Scientist: The target is a four-helix bundle copper-binding protein from Pseudomonadota.
Target sequence: MLSHQPHMQDRVLTQCILDCLDCRQTCLETVLYCLNTGGKHAESAQLRLLYDCIDICQTSADFMLFGSEMHAQICTSSAAICERCAQGCDEFADDPRMQACAEMCRRCAASCRHMGMKQAA
Starting binder, a 70-residue minibinder: SHIEALVDLLKEVADPEEIPNGKDYRKEILDNVLAFMKFQKSKGKGGSKAFKELEKEYEKLKEVYEKEQQ

Folding the sequences together gives this model.
């Protein structure tokens, strides 16, 4: 028996919302981790990347949840911001917590990129 | 459709242990879906099969969530 995902469009939007919520939460927890760790982790540049990602992920989720037709424009910004956050977290190569955050940010960026492209078509 | 995506979302967040980070998104999703449903009804929308399924899934999750908060 073939198992089938029933609605590609529905799954894209649902997955993007979930990825944004997950990314927002991961970045919030990472801010706290960075502040507790101190040093390079707590430098303003690193914290700014995390806060920007939190803000845009929340906004993207809100736009998608409310059904705003403008969500594609917001998701395009989210993809760029999440990608920059992932790059910042990547600088901590030997830190599994920061690498997990980078992975989440890249997953969210990919979902947001897909959402932005889909709406433009 | 957006309505069908919200139905899927309600199902996906129903069990917080199934969410990779363990976060409970149920209240946030319930609040947003309620706002959406009220907005649609205020515009004279709300009779479609998908919308009725959304209402059903919303009520189902709401009852479970509220019972857990007691």
């Amino acid at each position: 028996m073939l198992s089938h995902q029933p609605h590609m469009q529905d799954r894209v939007l649902t997955q993007c919302i979930l990825d944004c919520l997950d990314c927002r939460q991961t970045c919030l927890e990472t801010v706290l981790y960075c502040l507790n760790t101190g040093g390079k982790h707590a430098e303003s540049a690193q914290l700014r990347l995390l806060y920007d990602c939190i803000d845009i992920c929340q906004t993207s989720a809100d736009f998608m949840l409310f059904g705003s037709e403008m969500h594609a424009q917001i998701c395009t910004s989210s993809a760029a911001i999440c990608e920059r956050c992932a790059q910042g977290c990547d600088e901590f190569a030997d830190d599994p917590r920061m690498q997990a955050c980078a992975e989440m940010c890249r997953r969210c960026a990919a979902s947001c990129r897909h959402m932005g492209m889909k709406q433009a078509a | 459709s957006h309505i069908e995506a919200l139905v899927d979302l309600l199902k996906e967040v129903a069990d917080p242990e199934e969410i990779p980070n363990g976060k409970d998104y149920r209240k946030e999703i319930l609040d947003n879906v309620l706002a959406f449903m009220k907005f649609q009804k205020s515009k004279g929308k709300g009779g479609s099969k998908a919308f009725k399924e959304l209402e059903k899934e919303y009520e189902k999750l709401k009852e479970v969530y509220e019972k857990e908060q007691q």
Every structure here is a computed model, and the effect of each sequence change is likewise inferred from how a structure prediction model scores the interface, not measured. The first round is H2I, at the start of the binder's helix 1. What does swapping that polar ring for a greasy branched chain do?

Colleague: It is predicted to be severely damaging, so the starting design remains the incumbent. The H2 side chain hydrogen-bonds to the backbone of the target's M64 and L65 and rests against F66 and G67. With I2, the model no longer settles on a docked arrangement. Isoleucine has no polar group to replace those hydrogen bonds, which is a likely reason.

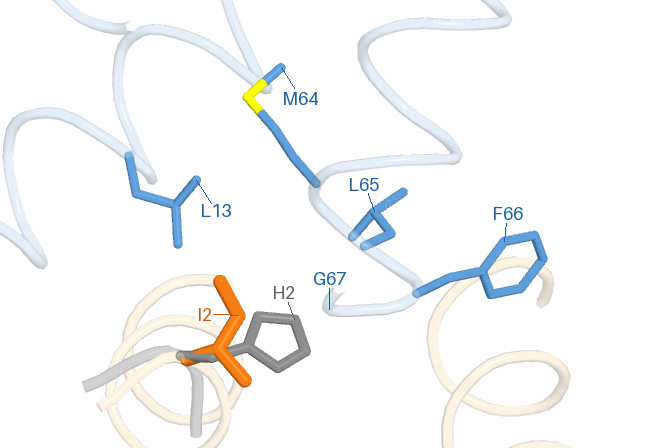
Close-up of H2I, with the old side chain in gray, the new one in orange and target residues L13, M64, L65, F66 and G67 in blue. Only one of the repeated predictions is pictured each time, with dashes for its possible hydrogen bonds; the description keeps to bonds found in a majority of the models.

Scientist: H2S keeps a polar group at that position but makes it much smaller. How does it compare with the incumbent?

Colleague: Far inferior by the score, and H2 stays. S2 also leaves the model without a trustworthy placement of the binder. Serine can hydrogen-bond, so polarity alone seems not to be enough; it is probably too short to cover what histidine covers around M64 to G67.

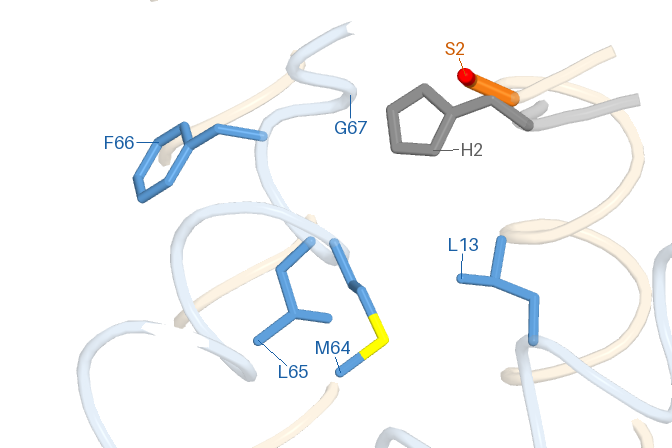
Close-up of H2S, with target residues L13, M64, L65, F66 and G67.

Scientist: Next is K11Q, further along helix 1, trading a positive charge for a neutral polar side chain.

Colleague: Tolerated, with predicted affinity essentially unchanged; the incumbent keeps K11. Neither K11 nor Q11 holds a steady contact with the target, so there is little at the interface for the substitution to disturb.

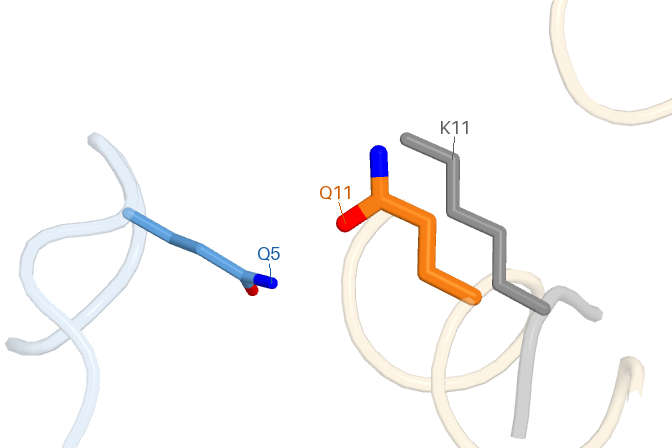
Close-up of K11Q, with target residue Q5.

Scientist: This round changes two helix 2 positions together, Y25V and E28W. One loses an aromatic ring and the other gains one.

Colleague: Predicted affinity falls steeply, and both substitutions are dropped. In the incumbent, Y25 packs on the target's L21 and D22 and hydrogen-bonds to D22, while E28 forms a salt bridge with R24 and a hydrogen bond to Q58. The pair leaves no reliable pose. Valine cannot hydrogen-bond through its side chain and tryptophan carries no charge to pair with R24, so either could contribute; the round cannot separate them.

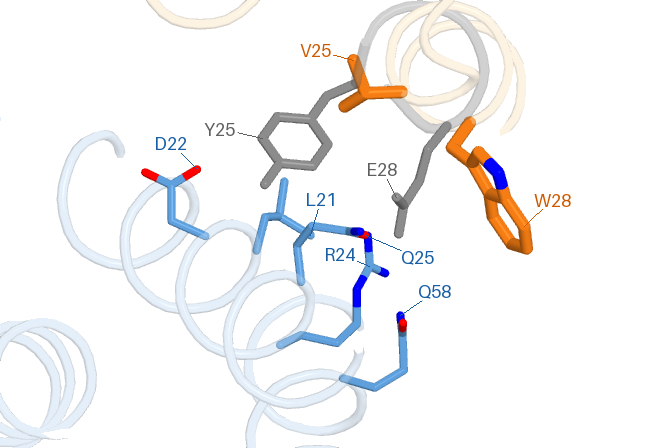
Close-up of Y25V and E28W laid onto the earlier design's pose, with target residues L21, D22, R24, Q25 and Q58.

Scientist: N32T is a smaller step on helix 2, from one polar side chain to another. Does it matter?

Colleague: It is inferior by the score, though not drastically, so N32 stays. Both N32 and T32 pack on the target's L65, and the binder's I29 even picks up a contact with L21. The listed contacts don't explain the drop.

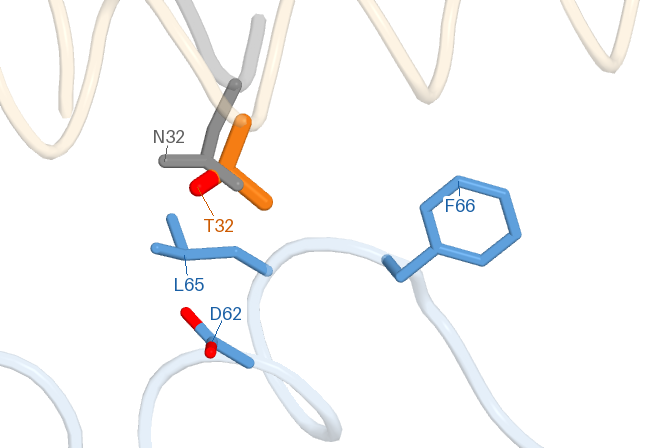
Close-up of N32T, with target residues D62, L65 and F66.

Scientist: And L9Y, on helix 1, where an aliphatic side chain becomes a larger aromatic one with a hydroxyl?

Colleague: Strongly damaging by prediction; the incumbent is unchanged. L9 nestles against T14, I17 and L18 of the target, and with Y9 the docking is no longer predicted with confidence. Tyrosine is bulkier and more polar, so it may simply not fit where leucine does.

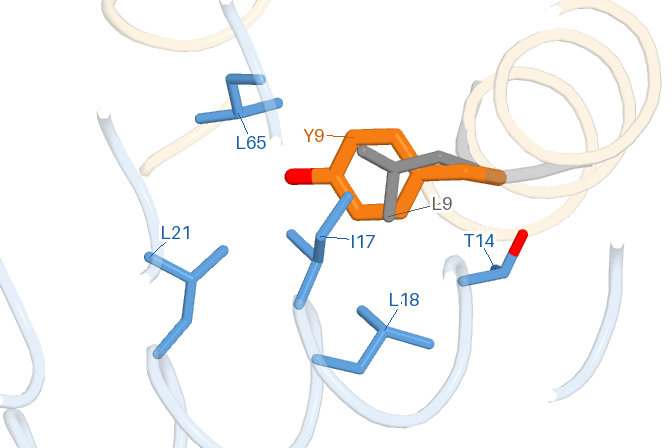
Close-up of L9Y laid onto the earlier design's pose, with target residues T14, I17, L18, L21 and L65.

Scientist: I19N moves to the loop between the helices and replaces a greasy side chain with a polar one.

Colleague: This one is superior by the score, and N19 is carried forward in a new incumbent. The contacts offer no direct explanation, since neither I19 nor N19 has a steady partner on the target in this comparison. One possibility is that a polar side chain suits an exposed loop better than a hydrophobic one.

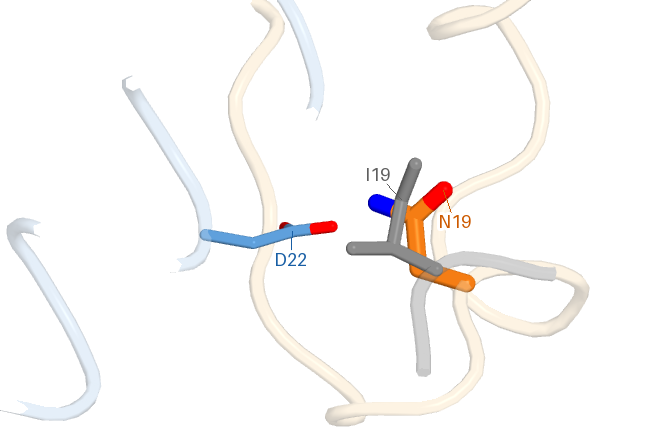
Close-up of I19N, with target residue D22.

Scientist: With N19 in place, Y25K tests position 25 alone. Lysine is positive, and D22 is right there on the target.

Colleague: Even so, predicted affinity falls, and Y25 is kept. K25 does form a salt bridge with D22 and still packs on L21 and D22. What goes is the tyrosine side chain's hydrogen bonding to D22 and to the backbone of L21 and D22, and the binder's N21 also loses its hydrogen bond to D22. The new charge pair apparently doesn't make up for those losses.

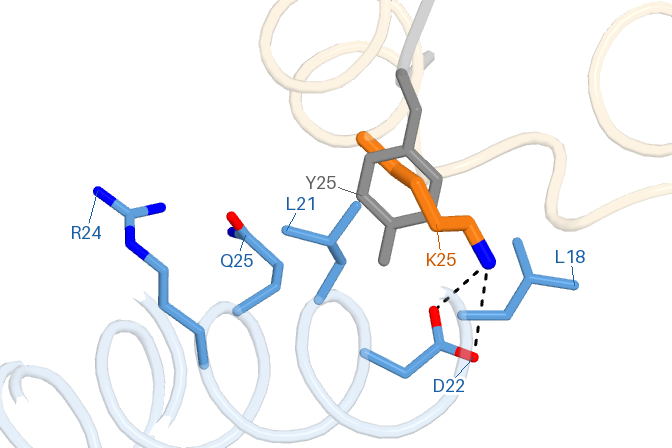
Close-up of Y25K, with target residues L18, L21, D22, R24 and Q25.

Scientist: The next round pairs V13I on helix 1 with E28T on helix 2: one slightly larger aliphatic, and one acid exchanged for a short neutral side chain.

Colleague: Together they are inferior by the score, so neither is adopted. Position 13 only grazes the target's L18 before and after. At position 28 the salt bridge with R24 disappears, leaving T28 a marginal contact with L21. Elsewhere, H2 loses its packing on F66 and A5 its backbone hydrogen bond to T14. Losing the charge pair is a plausible cause, but the two substitutions weren't tested apart.

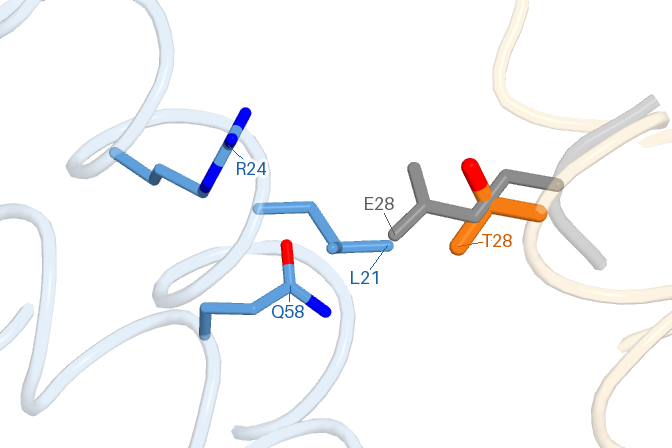
Close-up of E28T, with target residues L21, R24 and Q58.

Scientist: Another pair: E12R, which reverses a charge on helix 1, and I29F, which puts an aromatic ring on helix 2.

Colleague: Predicted to be badly damaging, and the incumbent stands. E12 forms a salt bridge with the target's R11 and packs on L18; I29 packs on L65. With both changed, the model finds no dependable pose. R12 would set positive against positive at R11, a likely problem, although the part played by F29 remains unknown.

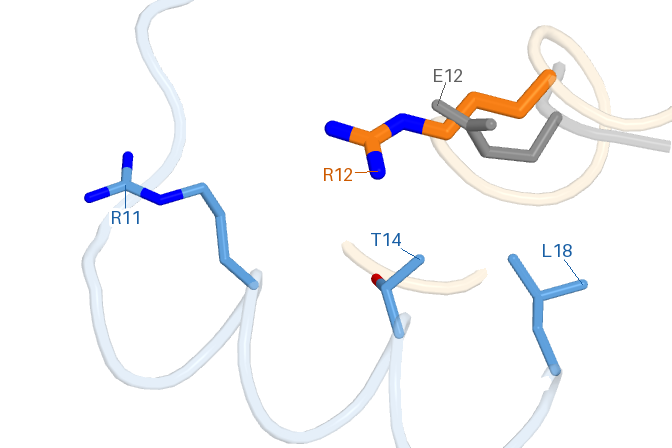
Close-up of E12R, with target residues R11, T14 and L18.

Scientist: Y25F comes together with F39M. The first keeps the ring and removes only the hydroxyl; the second swaps a ring for a flexible chain further down helix 2.

Colleague: The pair is inferior by the score, and neither is kept. F25 still packs on L21 and D22 but loses tyrosine's hydrogen bonds to D22 and to the backbone of both residues. M39 gives up F39's contact with the target's F66, though the binder's A35 moves onto F66 instead. The missing hydroxyl is a reasonable suspect, with F39M a possible contributor.

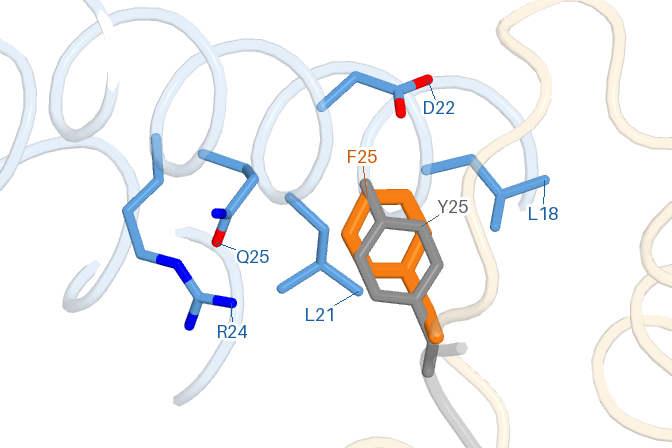
Close-up of Y25F, with target residues L18, L21, D22, R24 and Q25.

Scientist: L9Q returns to position 9 with a polar side chain of similar length to leucine.

Colleague: Predicted affinity drops sharply, so L9 remains. The leucine's contacts are with T14, I17 and L18, and Q9 leaves no confident docking. Placing a polar amide against a largely hydrophobic patch probably carries a cost.

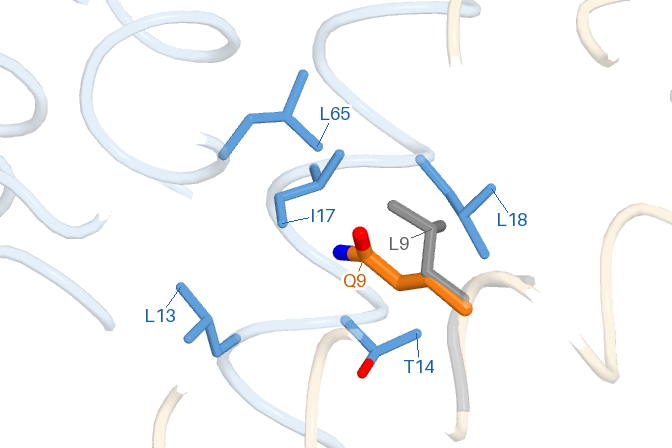
Close-up of L9Q laid onto the earlier design's pose, with target residues L13, T14, I17, L18 and L65.

Scientist: D24L, near the start of helix 2, goes the other way, from an acid to a greasy side chain.

Colleague: It is predicted to be advantageous, and the incumbent now carries L24 along with N19. D24 has no steady contact, whereas L24 packs on the target's Q25. K23 gives up its own packing on Q25, and E28 gains a hydrogen bond to Q58. The added nonpolar contact is a plausible source of the gain.

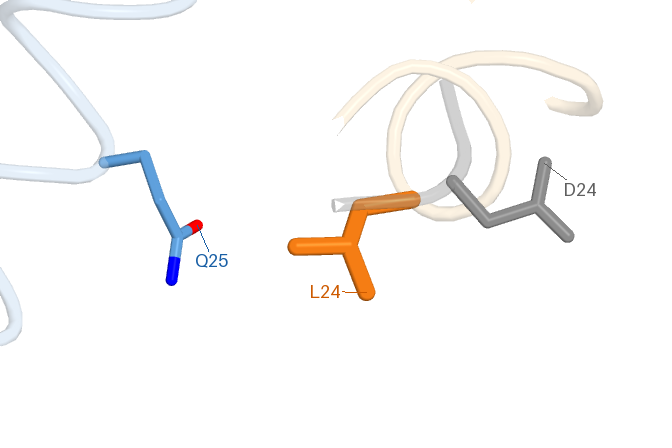
Close-up of D24L, with target residue Q25.

Scientist: Now D8L and K11Q together on helix 1. Position 8 also goes from acid to leucine, and K11Q comes back in a different background.

Colleague: The combination is superior by the score and becomes the incumbent, with L8 and Q11 both carried forward. D8 only skims T14, while L8 packs on D10 and T14, and A5 now packs on D10 too. Position 11 still has no steady contact. Since K11Q alone made no difference earlier, D8L is the likelier contributor, perhaps because it takes an acid away from the target's acidic D10. It wasn't tested alone, though.

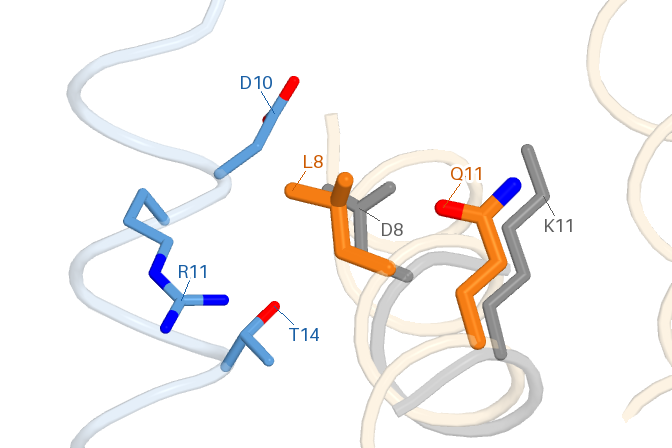
Close-up of D8L and K11Q, with target residues D10, R11 and T14.

Scientist: H2G with E28F strips one side chain away completely and places a large ring at position 28.

Colleague: Far inferior by the score; both are rejected. G2 loses the histidine's hydrogen bonds to the backbone of M64, L65 and G67 and its packing on F66 and G67. F28 packs widely, on L21, Q58, A61 and L65, but gives up the salt bridge with R24 and the hydrogen bond to Q58. More hydrophobic contact evidently doesn't offset the combined polar losses, and the two shares can't be divided.

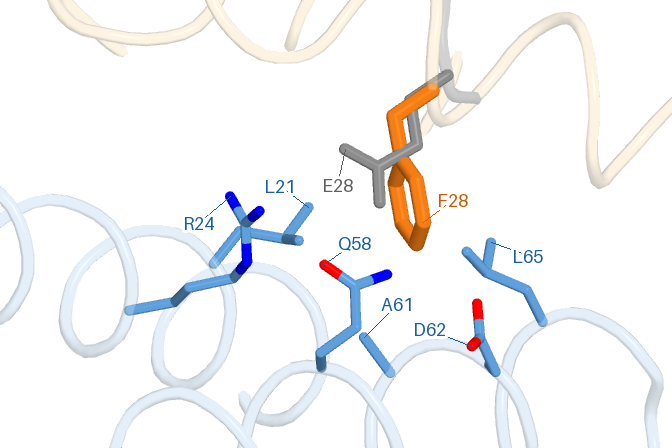
Close-up of E28F, with target residues L21, R24, Q58, A61, D62 and L65.

Scientist: G46S sits in the loop after helix 2 and adds a small polar side chain.

Colleague: Tolerated, with no real change in the score, so G46 is retained. Neither residue has a steady contact with the target, which fits the flat result.

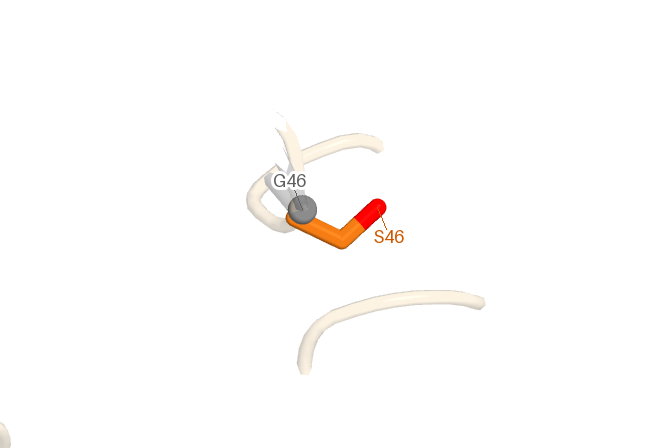
Close-up of G46S, where no target residue is close enough to be drawn.

Scientist: V33I, on helix 2, adds a little aliphatic bulk.

Colleague: The score hardly moves, and the incumbent keeps V33. Position 33 doesn't steadily touch the target with either side chain, so the extra bulk gains no contact there.

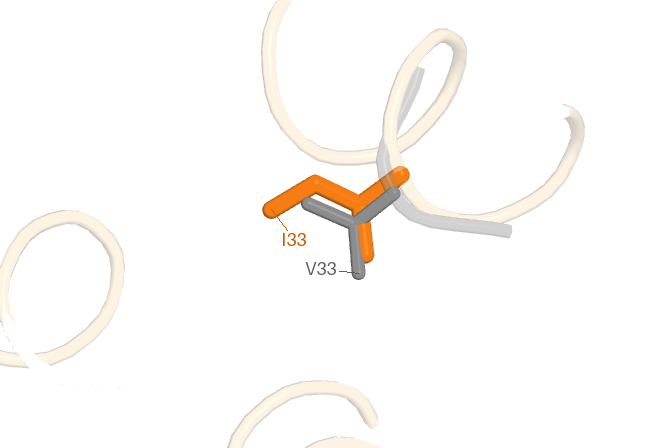
Close-up of V33I, where no target residue is close enough to be drawn.

Scientist: E4N, on helix 1, removes a negative charge that lies near the target's D10. Does that relieve anything?

Colleague: Not noticeably: predicted affinity stays about level, and E4 is kept. Both side chains pack on D10, and with N4 the binder's L8 also reaches P6. Any repulsion between E4 and D10 seems to cost little here.

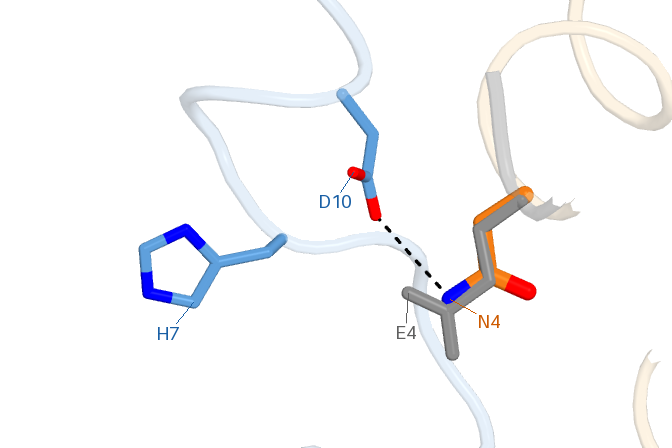
Close-up of E4N, with target residues H7 and D10.

Scientist: E28L changes position 28 by itself, from an acid to an aliphatic side chain.

Colleague: That is heavily damaging by prediction, and E28 stays. L28 packs on L21, but the salt bridge with R24 and the hydrogen bond to Q58 are gone, and N19 loses a hydrogen bond to D22. A leucine can't pair with R24's charge, which probably accounts for much of the fall.

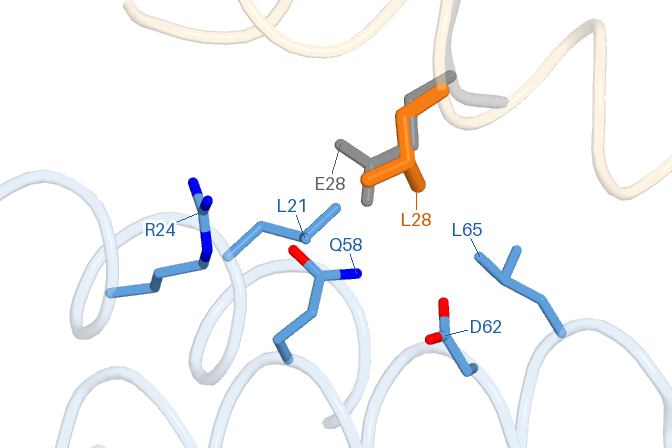
Close-up of E28L, with target residues L21, R24, Q58, D62 and L65.

Scientist: So which design comes out on top overall?

Colleague: The one from the D8L and K11Q round. It differs from the start by D8L, K11Q, I19N and D24L, and is far superior to it by the score, with a confidently predicted interface. Whether it binds in reality is unknown.
Final binder: SHIEALVLLLQEVADPEENPNGKLYRKEILDNVLAFMKFQKSKGKGGSKAFKELEKEYEKLKEVYEKEQQ

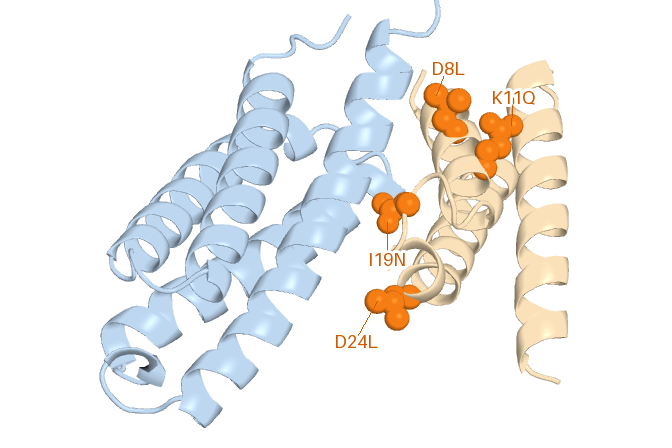
The whole final complex, target in pale blue and binder in pale orange, with the side chains that differ from the start as orange spheres.

Scientist: What, then, does this target want from a binder?

Colleague: The predictions favor polar side chains at a few exact points, with hydrophobic ones between them. At position 2, histidine reaches the backbone around M64 to G67; isoleucine and serine both fail there, and glycine fails in a pair. Position 9 wants leucine against T14, I17 and L18, not tyrosine or glutamine.

Position 25 favors tyrosine, which combines a ring over L21 and D22 with hydrogen bonds. Lysine is worse on its own, and phenylalanine and valine do worse in pairs. Position 28 favors glutamate, facing R24 and Q58. Leucine alone is much worse there, and threonine, phenylalanine and tryptophan all appear in losing pairs, so extra greasy contact is a poor trade for that charge.

At the edges, leucine helps at position 24 beside Q25, and probably at position 8 beside D10 and T14. Asparagine is favored at 19, for reasons the contacts leave open, and at 32 over threonine. Keeping E12 opposite R11 looks prudent, though its reversal was only tried alongside I29F. Positions 11, 33 and 46, which have no steady contact, accept the mild changes tried, as does position 4 beside D10. The main things to avoid are losing the polar partners of R24, D22 and the M64 to G67 backbone, and putting polar or oversized side chains where L9 sits.